# An antibody against the loops of an iron-sulfur protein

Binding a surface made mostly of loops posed a mixed chemical problem. Exposed aromatic and aliphatic side chains lay among charged groups and open stretches of backbone, and covering the greasy parts risked cutting their polar neighbours off from water. The surface belonged to a Myxococcota protein with a high potential iron-sulfur protein family domain.

The target sequence, possibly one domain of that protein: MADDELPKPEPKEIDEKNALLLQHMIEDNVLKGQPYGDERCDNCLFYLNQDKNISYCWHPKLRILVGGEWWCQWWEKTE

The starting antibody Fv: VH: QVQLVQSGAEVKKPGASVKVSCKASGYTFDYEFSHWVRQAPGQGLEWMGYIQTYNGAKKYNEKFKGKATMTSDTSASTAYMELSSLRSDDTAVYYCARHTFTYLGLQYWGQGTTVTVSS VL: DIVMTQSPSTLSASVGDRVTITCKASQSIDDFLAWYQQKPGKAPKLLISDASTLQSGVPSRFSGSGSGTEFTLTISSLQPDDFATYFCQQLSGAIRTFGQGTKLEIK

Predicted starting complex, target first:
């Protein structure tokens, strides 16, 4: 795929592909719409822009827009 | 289009430190990841870590924690790696490499910086 | 940590040969694997990402396949420019791991 740039994520920019991937991940218990203790997407290594409430997750298995208050099983702390 | 130019070769004594720079020019992206890769003489490639140049977030290979410190200067489009407490087995070529968030392979490589540590 | 093991360590071949290099992961990495080519004194060059996606400018005689734990890089008809060392790299999580490399030499 030849995507040279990411548009900055905004809530209204979530597309149908992101919605389908999100549904699949929720159904498989990979992704949750709420924090797991102190762990959440906006403090995760893979959260692209931590100044945003919705941002791209660059984890290889995700690569979708996620909410900052969400969580998934591949959460990693930043160093 | 993207060119990564690293600082020149360094010869150091044991115990010293060295800071290698990696400047990007040409076309660059808002969300870039700078990796550092070591290659000792006659050996393979070792991944040292990366820094998200736009926000400073980092991940180190555990082997290099305490040895390497990665930083970046976004306004200068430059990533840095400092090696401390140099020993002779730190002698290697150090490469910087970059990719954007959508493409996880290391698409762009600097020319390498040779660091030689000898007494 | 995920260990990447390449085989063979050295491969001797002639121009025109079909060659195959294998990379094994110690656990599943899905298709998150890259292949690099490195010539002496030069930086590595990305050939393939996501196990099979050929990078722009890479000749079509290069192909990658595999998923899970076993991956192959194939050169369908070896050219003089292809004598080099090849590395795989897993890209499945927070850290990266290179294989130890495969040196492709002229027979």
């Amino acid at each position: 795929m030849a995507d040279d740039e990411l548009p900055k994520p905004e809530p209204k920019e979530i597309d149908e592909k992101n919605a389908l991937l999100l549904q699949h991940m929720i159904e498989d218990n990979v992704l949750k719409g709420q924090p797991y203790g102190d762990e959440r997407c906006d403090n995760c290594l893979f959260y692209l822009n931590q100044d945003k409430n919705i941002s791209y997750c660059w984890h290889p298995k995700l690569r979708i827009l996620v909410g900052g208050e969400w969580w998934c099983q591949w959460w990693e702390k930043t160093e | 289009q993207v060119q990564l130019v690293q600082s020149g070769a360094e010869v150091k004594k044991p115990g010293a430190s060295v800071k290698v720079s990696c400047k990007a020019s040409g076309y660059t992206f808002d969300y870039e990841f700078s990796h550092w890769v070591r290659q000792a003489p006659g050996q393979g490639l070792e991944w040292m870590g990366y820094i998200q140049t736009y926000n400073g977030a980092k991940k180190y290979n555990e082997k290099f924690k305490g040895k390497a410190t990665m930083t970046s200067d976004t306004s200068a489009s430059t990533a840095y790696m400092e090696l401390s407490s140099l020993r002779s087995d730190d002698t290697a070529v150090y490469y910087c490499a970059r990719h954007t968030f959508t493409y996880l392979g290391l698409q762009y490589w600097g020319q390498g910086t040779t660091v030689t540590v000898s007494s | 940590d995920i260990v990447m093991t390449q085989s063979p360590s050295t491969l001797s071949a002639s121009v025109g040969d079909r060659v195959t290099i294998t990379c094994k992961a110690s656990q599943s990495i899905d298709d998150f694997l890259a292949w690099y080519q490195q010539k002496p004194g030069k930086a590595p060059k990305l050939l393939i990402s996501d196990a099979s996606t050929l990078q722009s400018g890479v000749p079509s005689r290069f192909s990658g396949s595999g998923s899970g734990t076993e991956f192959t890089l194939t050169i369908s008809s070896l050219q003089p420019d292809d004598f080099a060392t090849y590395f795989c790299q897993q890209l499945s999580g927070a850290i990266r791991t290179f294989g130890q490399g495969t040196k492709l030499e002229i027979k």

All structures were computed, and effects on binding were inferred from how the modelled interfaces scored, with nothing measured. Each candidate was built on the template, the best design up to that point. Numbering is sequential along each chain and follows no antibody scheme.

## The charged rim and the residues around target P60

Candidate 1 combined heavy-chain K to L at position 59 with light-chain D to Q at position 30 and D to I at position 50, and predicted binding was reduced. The original residues had formed salt bridges with target E79, K61 and R63, respectively. Removing three charge pairs together plausibly did the damage, but the new complex was too uncertain to interpret.

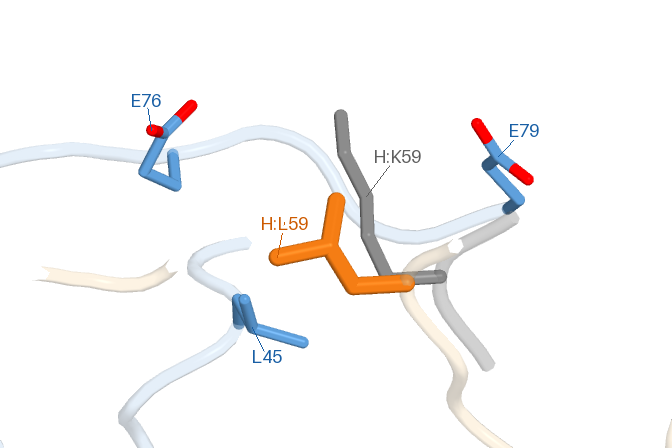
Heavy-chain K to L at position 59, with the old side chain gray, the new one orange and target L45, E76 and E79 blue. In every panel, a dashed line is a polar contact in that particular model; a bond that most other predictions lack is treated as absent in the text.

Candidate 2, with light-chain D to S at position 30 and F to W at position 32, was inferior by the score. The aspartate had paired with target K61, and the phenylalanine had rested against P60 and K61. No reliable binding orientation emerged, so lost charge and added bulk could not be told apart.

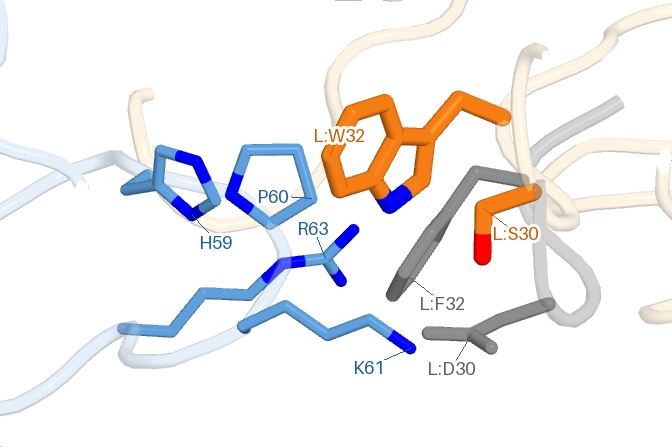
Light-chain F to W at position 32 and D to S at position 30, near target H59, P60, K61 and R63.

In candidate 3, heavy-chain F to E at position 29 and L to F at position 104 left predicted binding essentially unchanged. Position 29 let go of target E5, while the ring at 104 lay against W58 and R63 in place of P60. These changes may have offset each other.

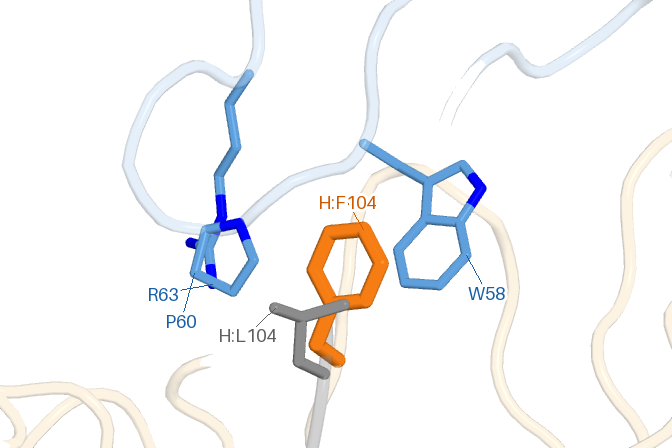
Heavy-chain L to F at position 104, with target W58, P60 and R63.

Candidate 4 carried heavy-chain Y to R at position 54 and light-chain D to L at position 30, and scored about level with the template. The tyrosine's packing and backbone hydrogen bond at target L48 disappeared, as did the salt bridge to K61. New contacts from heavy-chain K58 to target T78 and E79 perhaps compensated.

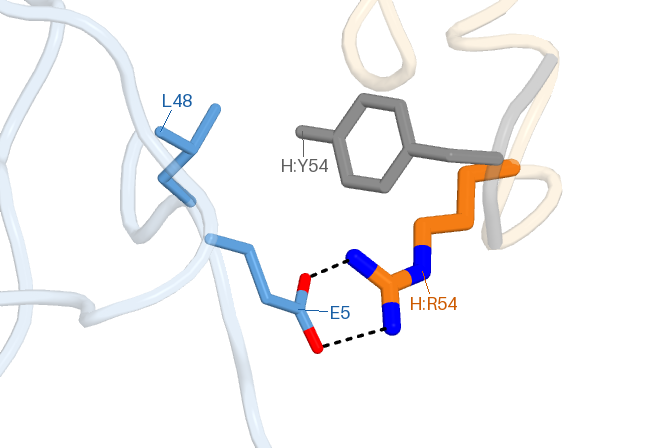
Heavy-chain Y to R at position 54, with target E5 and L48.

Light-chain F to Y at position 32 and L to I at position 91, in candidate 5, made little difference to predicted binding. The tyrosine kept the ring's packing and added a hydrogen bond to the backbone of target P60, which position 91 still only grazed. An exposed hydrogen bond often gains little, because it replaces one to water.

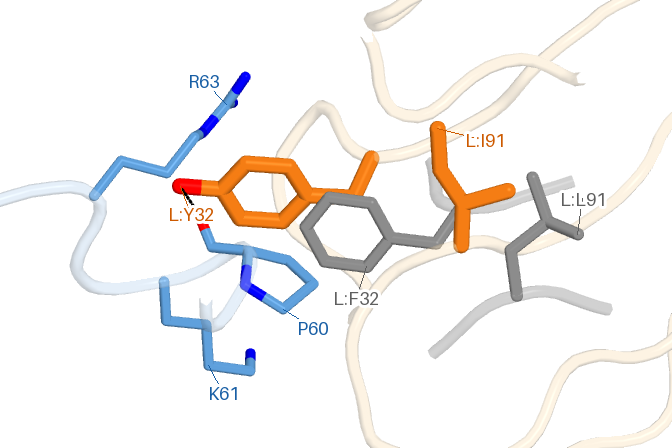
Light-chain F to Y at position 32 and L to I at position 91, beside target P60, K61 and R63.

Candidate 6 introduced light-chain L to Y at position 91 and S to P at position 92. Predicted binding improved, and it replaced the starting design as the template. Contacts did not explain the gain: both positions only skimmed the target around P60, before and after, and light-chain D30 lost its salt bridge. Proline may have stiffened the loop, but neither substitution was tested alone.

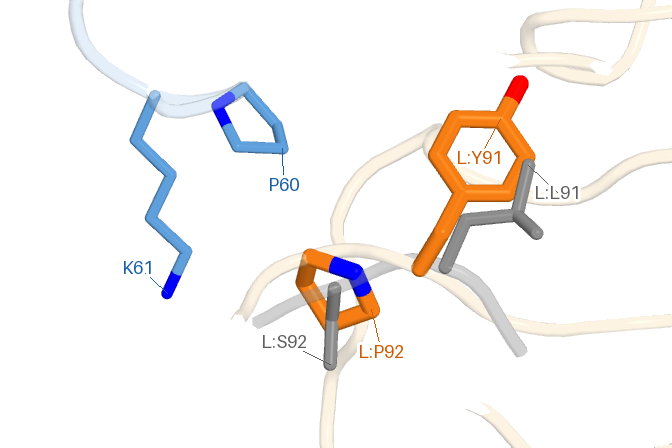
Light-chain L to Y at position 91 and S to P at position 92, beside target P60 and K61.

## Around target F46, L48 and W58

Candidate 7, with heavy-chain F to I at position 33 and light-chain A to S at position 94, was superior by the score and became the template. The serine stayed against target F46 and added a hydrogen bond to E76. The smaller isoleucine still touched target W58 and may have made room for heavy-chain Q52, which now packed against that tryptophan and hydrogen-bonded to it. Either substitution could have supplied the gain.

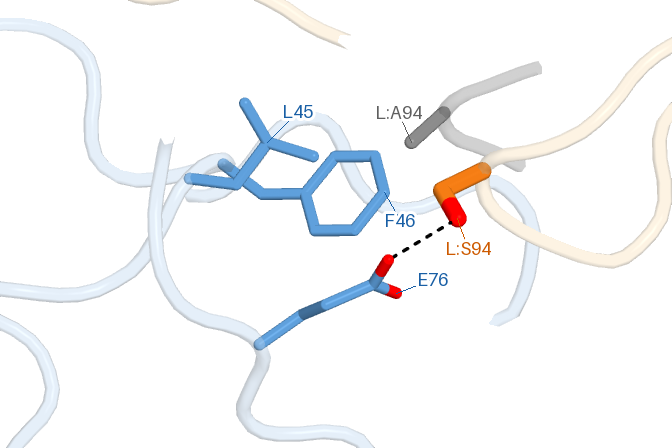
Light-chain A to S at position 94, with target L45, F46 and E76.

Candidate 8 joined heavy-chain Y to W at position 27 and Y to F at position 54 with light-chain S to G at position 94. Predicted binding was sharply reduced. Position 27 lost target L6, position 54 moved from L48 to N49, and the glycine gave up F46, though its backbone bonded to E76. Shedding three hydrophobic contacts at once was a likely cause.

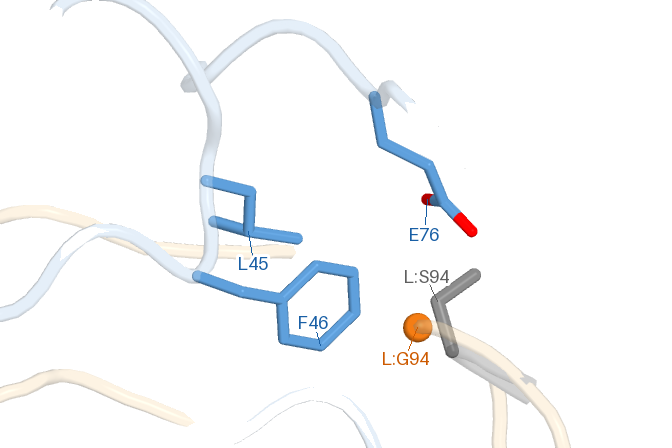
Light-chain S to G at position 94, with target L45, F46 and E76.

With heavy-chain F to I at position 29 and Y to R at position 54, candidate 9 roughly matched the template's score. Neither residue at 29 held a lasting contact, and the arginine traded target L48 for N49. That trade therefore seemed unlikely to explain the previous drop by itself.

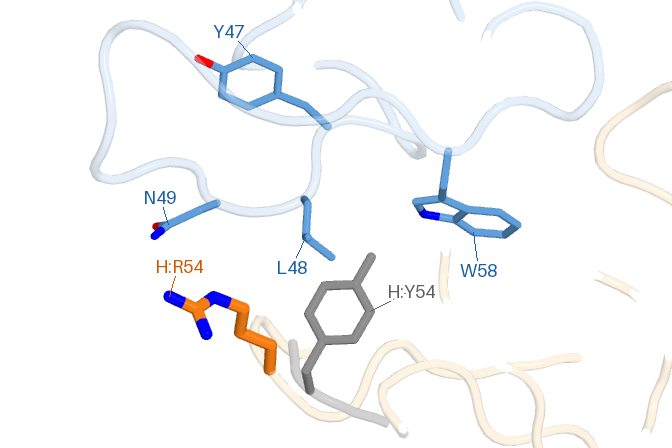
Heavy-chain Y to R at position 54, among target Y47, L48, N49 and W58.

## The heavy-chain loops between target P9 and R63

Candidate 10 changed heavy-chain F to Y at position 101 and L to N at position 104, leaving predicted binding about the same. The tyrosine hydrogen-bonded to the backbone of target P9 and kept L48 and Y56, but no longer touched W58. The asparagine exchanged packing on W58, P60 and R63 for a hydrogen bond to R63, which lost its salt bridge with light-chain D50. A gain may have masked a loss.

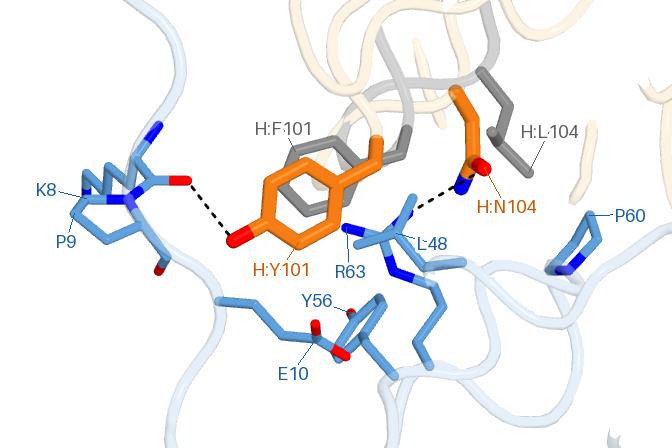
Heavy-chain F to Y at position 101 and L to N at position 104, with target P9, L48, Y56, P60 and R63.

In candidate 11, heavy-chain D to P at position 30, H to F at position 99 and L to I at position 104 reduced predicted binding. Proline removed a salt bridge to target K8, while position 99 stayed against W58. The isoleucine kept R63 but lost W58 and P60, suggesting that shape mattered at 104 as well as hydrophobicity.

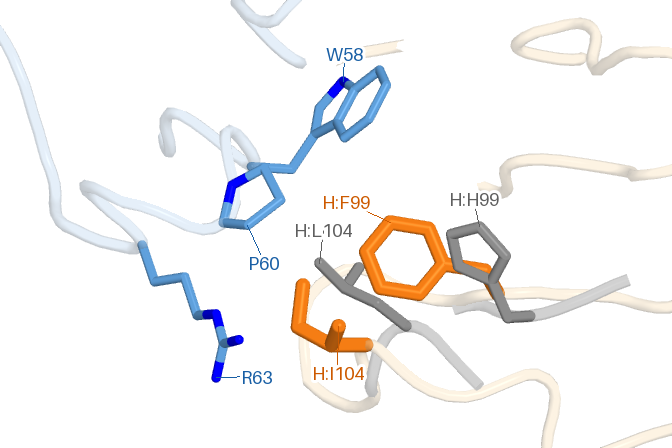
Heavy-chain L to I at position 104 and H to F at position 99, near target W58, P60 and R63.

Candidate 12 brought heavy-chain Y to W at position 54, A to K at position 57 and F to Y at position 101. It improved predicted binding, and all three entered the template. The tryptophan spanned target L48 and W58 and hydrogen-bonded to the L48 backbone. Where alanine had hardly reached, lysine lay along target L45 and T78 and bonded to the backbone of C44 and Y47. The tyrosine again found the P9 backbone. Each thus paired nonpolar packing with a donor for exposed backbone, a plausible shared reason for the gain.

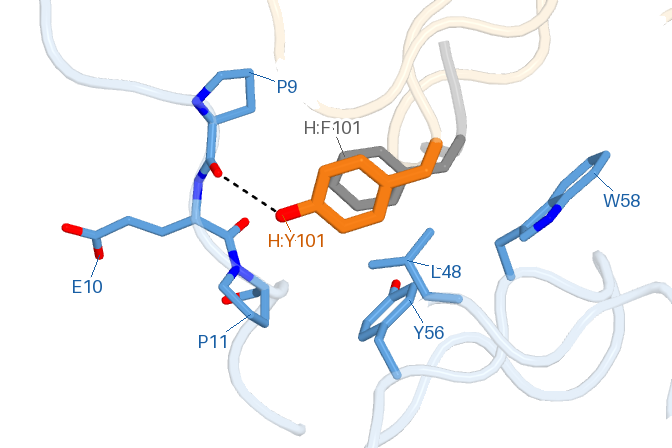
Heavy-chain F to Y at position 101, with target P9, L48, Y56 and W58.

## The flanks and centre of the aromatic patch

Heavy-chain D to Q at position 30 and light-chain S to W at position 94 made candidate 13 far inferior by the score. Position 30, without a stable partner in this template, now merely brushed the target's N-terminal stretch. The new tryptophan kept target F46 and E76 and added L45, but heavy-chain W54 came away from target W58. Bulk at 94 may have disturbed the fit, though the contacts hardly accounted for so large a drop.

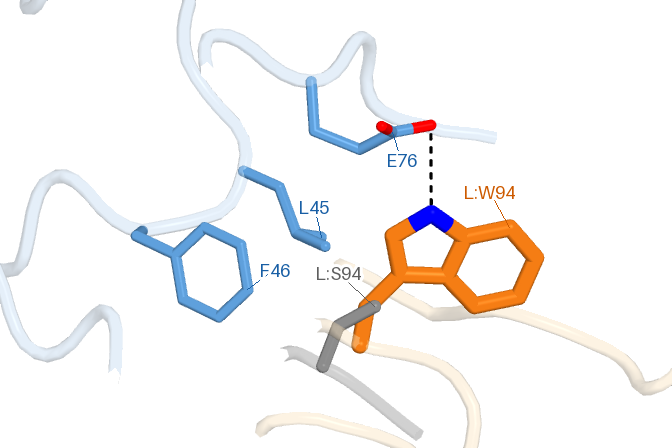
Light-chain S to W at position 94, with target L45, F46 and E76.

Candidate 14, with heavy-chain W to H at position 54 and L to N at position 104, showed reduced predicted binding. Histidine scarcely reached target L48 and lost both the backbone bond and W58. Asparagine again swapped leucine's packing for a hydrogen bond to target R63, and the light-chain D50 salt bridge broke. Both substitutions probably left hydrophobic surface less well covered.

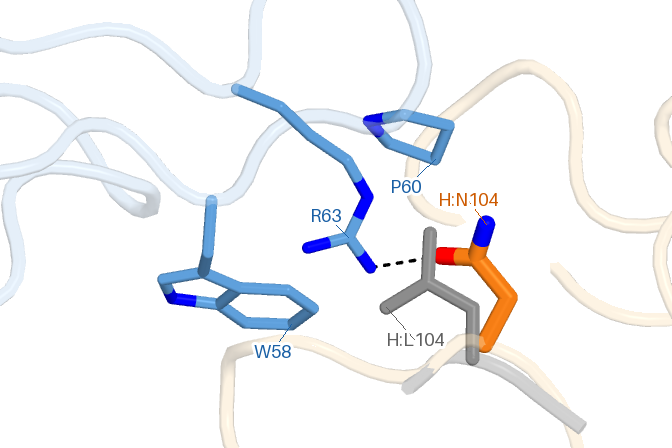
Heavy-chain L to N at position 104, with target W58, P60 and R63.

After light-chain F to I at position 32 and D to G at position 50, predicted binding for candidate 15 was nearly unchanged. The isoleucine held target P60 but not K61, and glycine removed the salt bridge to R63. The antibody shifted, and the backbone of heavy-chain T102 bonded to that arginine, perhaps standing in for the aspartate.

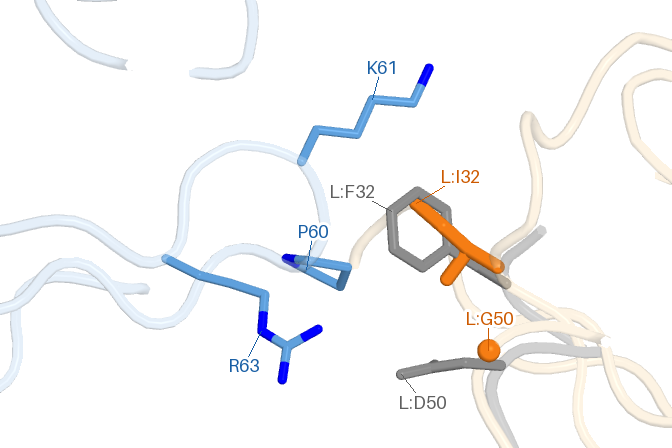
Light-chain F to I at position 32 and D to G at position 50, near target P60, K61 and R63.

Candidate 16 substituted heavy-chain Y to A at position 50 and T to A at position 102, which greatly reduced predicted binding. Position 102 was marginal to the interface either way, whereas the tyrosine had pressed against target W58. That contact vanished, along with the hydrogen bond from heavy-chain Q52 and the packing from heavy-chain W54 to the same residue. The missing ring was the likelier cause, although it was not isolated.

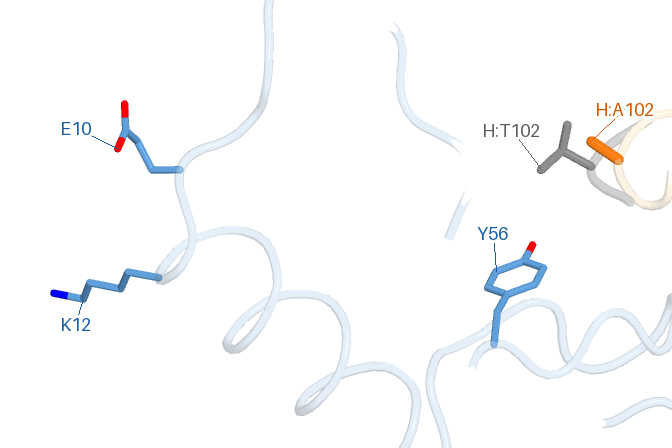
Heavy-chain T to A at position 102, with target E10, K12 and Y56.

## The whole interface

The best design was candidate 12, far superior to the start by the score, with a moderately confident predicted interface. It carried heavy-chain I33, W54, K57 and Y101, and light-chain Y91, P92 and S94.

Its sequence: VH: QVQLVQSGAEVKKPGASVKVSCKASGYTFDYEISHWVRQAPGQGLEWMGYIQTWNGKKKYNEKFKGKATMTSDTSASTAYMELSSLRSDDTAVYYCARHTYTYLGLQYWGQGTTVTVSS VL: DIVMTQSPSTLSASVGDRVTITCKASQSIDDFLAWYQQKPGKAPKLLISDASTLQSGVPSRFSGSGSGTEFTLTISSLQPDDFATYFCQQYPGSIRTFGQGTKLEIK

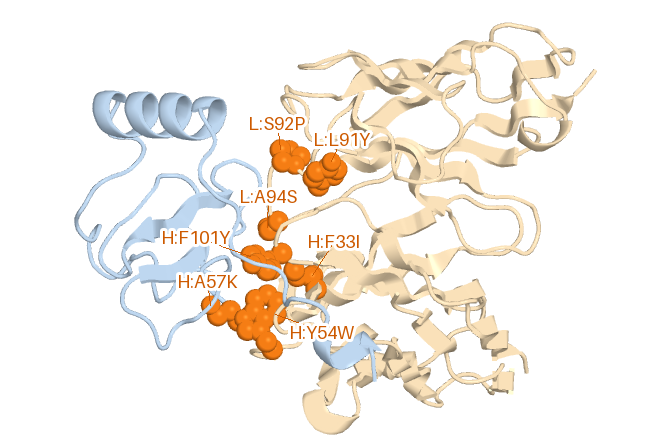
The final complex, with the target pale blue, the binder pale orange and the side chains that differ from the start as orange spheres.

The predictions favored a hydrophobic collar around target W58 and L48, built from heavy-chain aromatics at 50, 54 and 101, isoleucine at 33 and leucine at 104. They also favored side chains that packed while donating hydrogen bonds to the target backbone, as heavy-chain Q52, W54, K57 and Y101 did. A small polar serine at light-chain 94 suited target F46 and E76. At the rim, heavy-chain K59 and K65 met the target's acidic tail, and light-chain D50 met target R63.

The changes to avoid, all judged in combination with others, were removing the ring at heavy-chain 50, putting glycine or tryptophan at light-chain 94, and thinning the packing at heavy-chain 54 and 104 together. The models tolerated the loss of an individual light-chain salt bridge, but disfavored stripping several rim charges at once.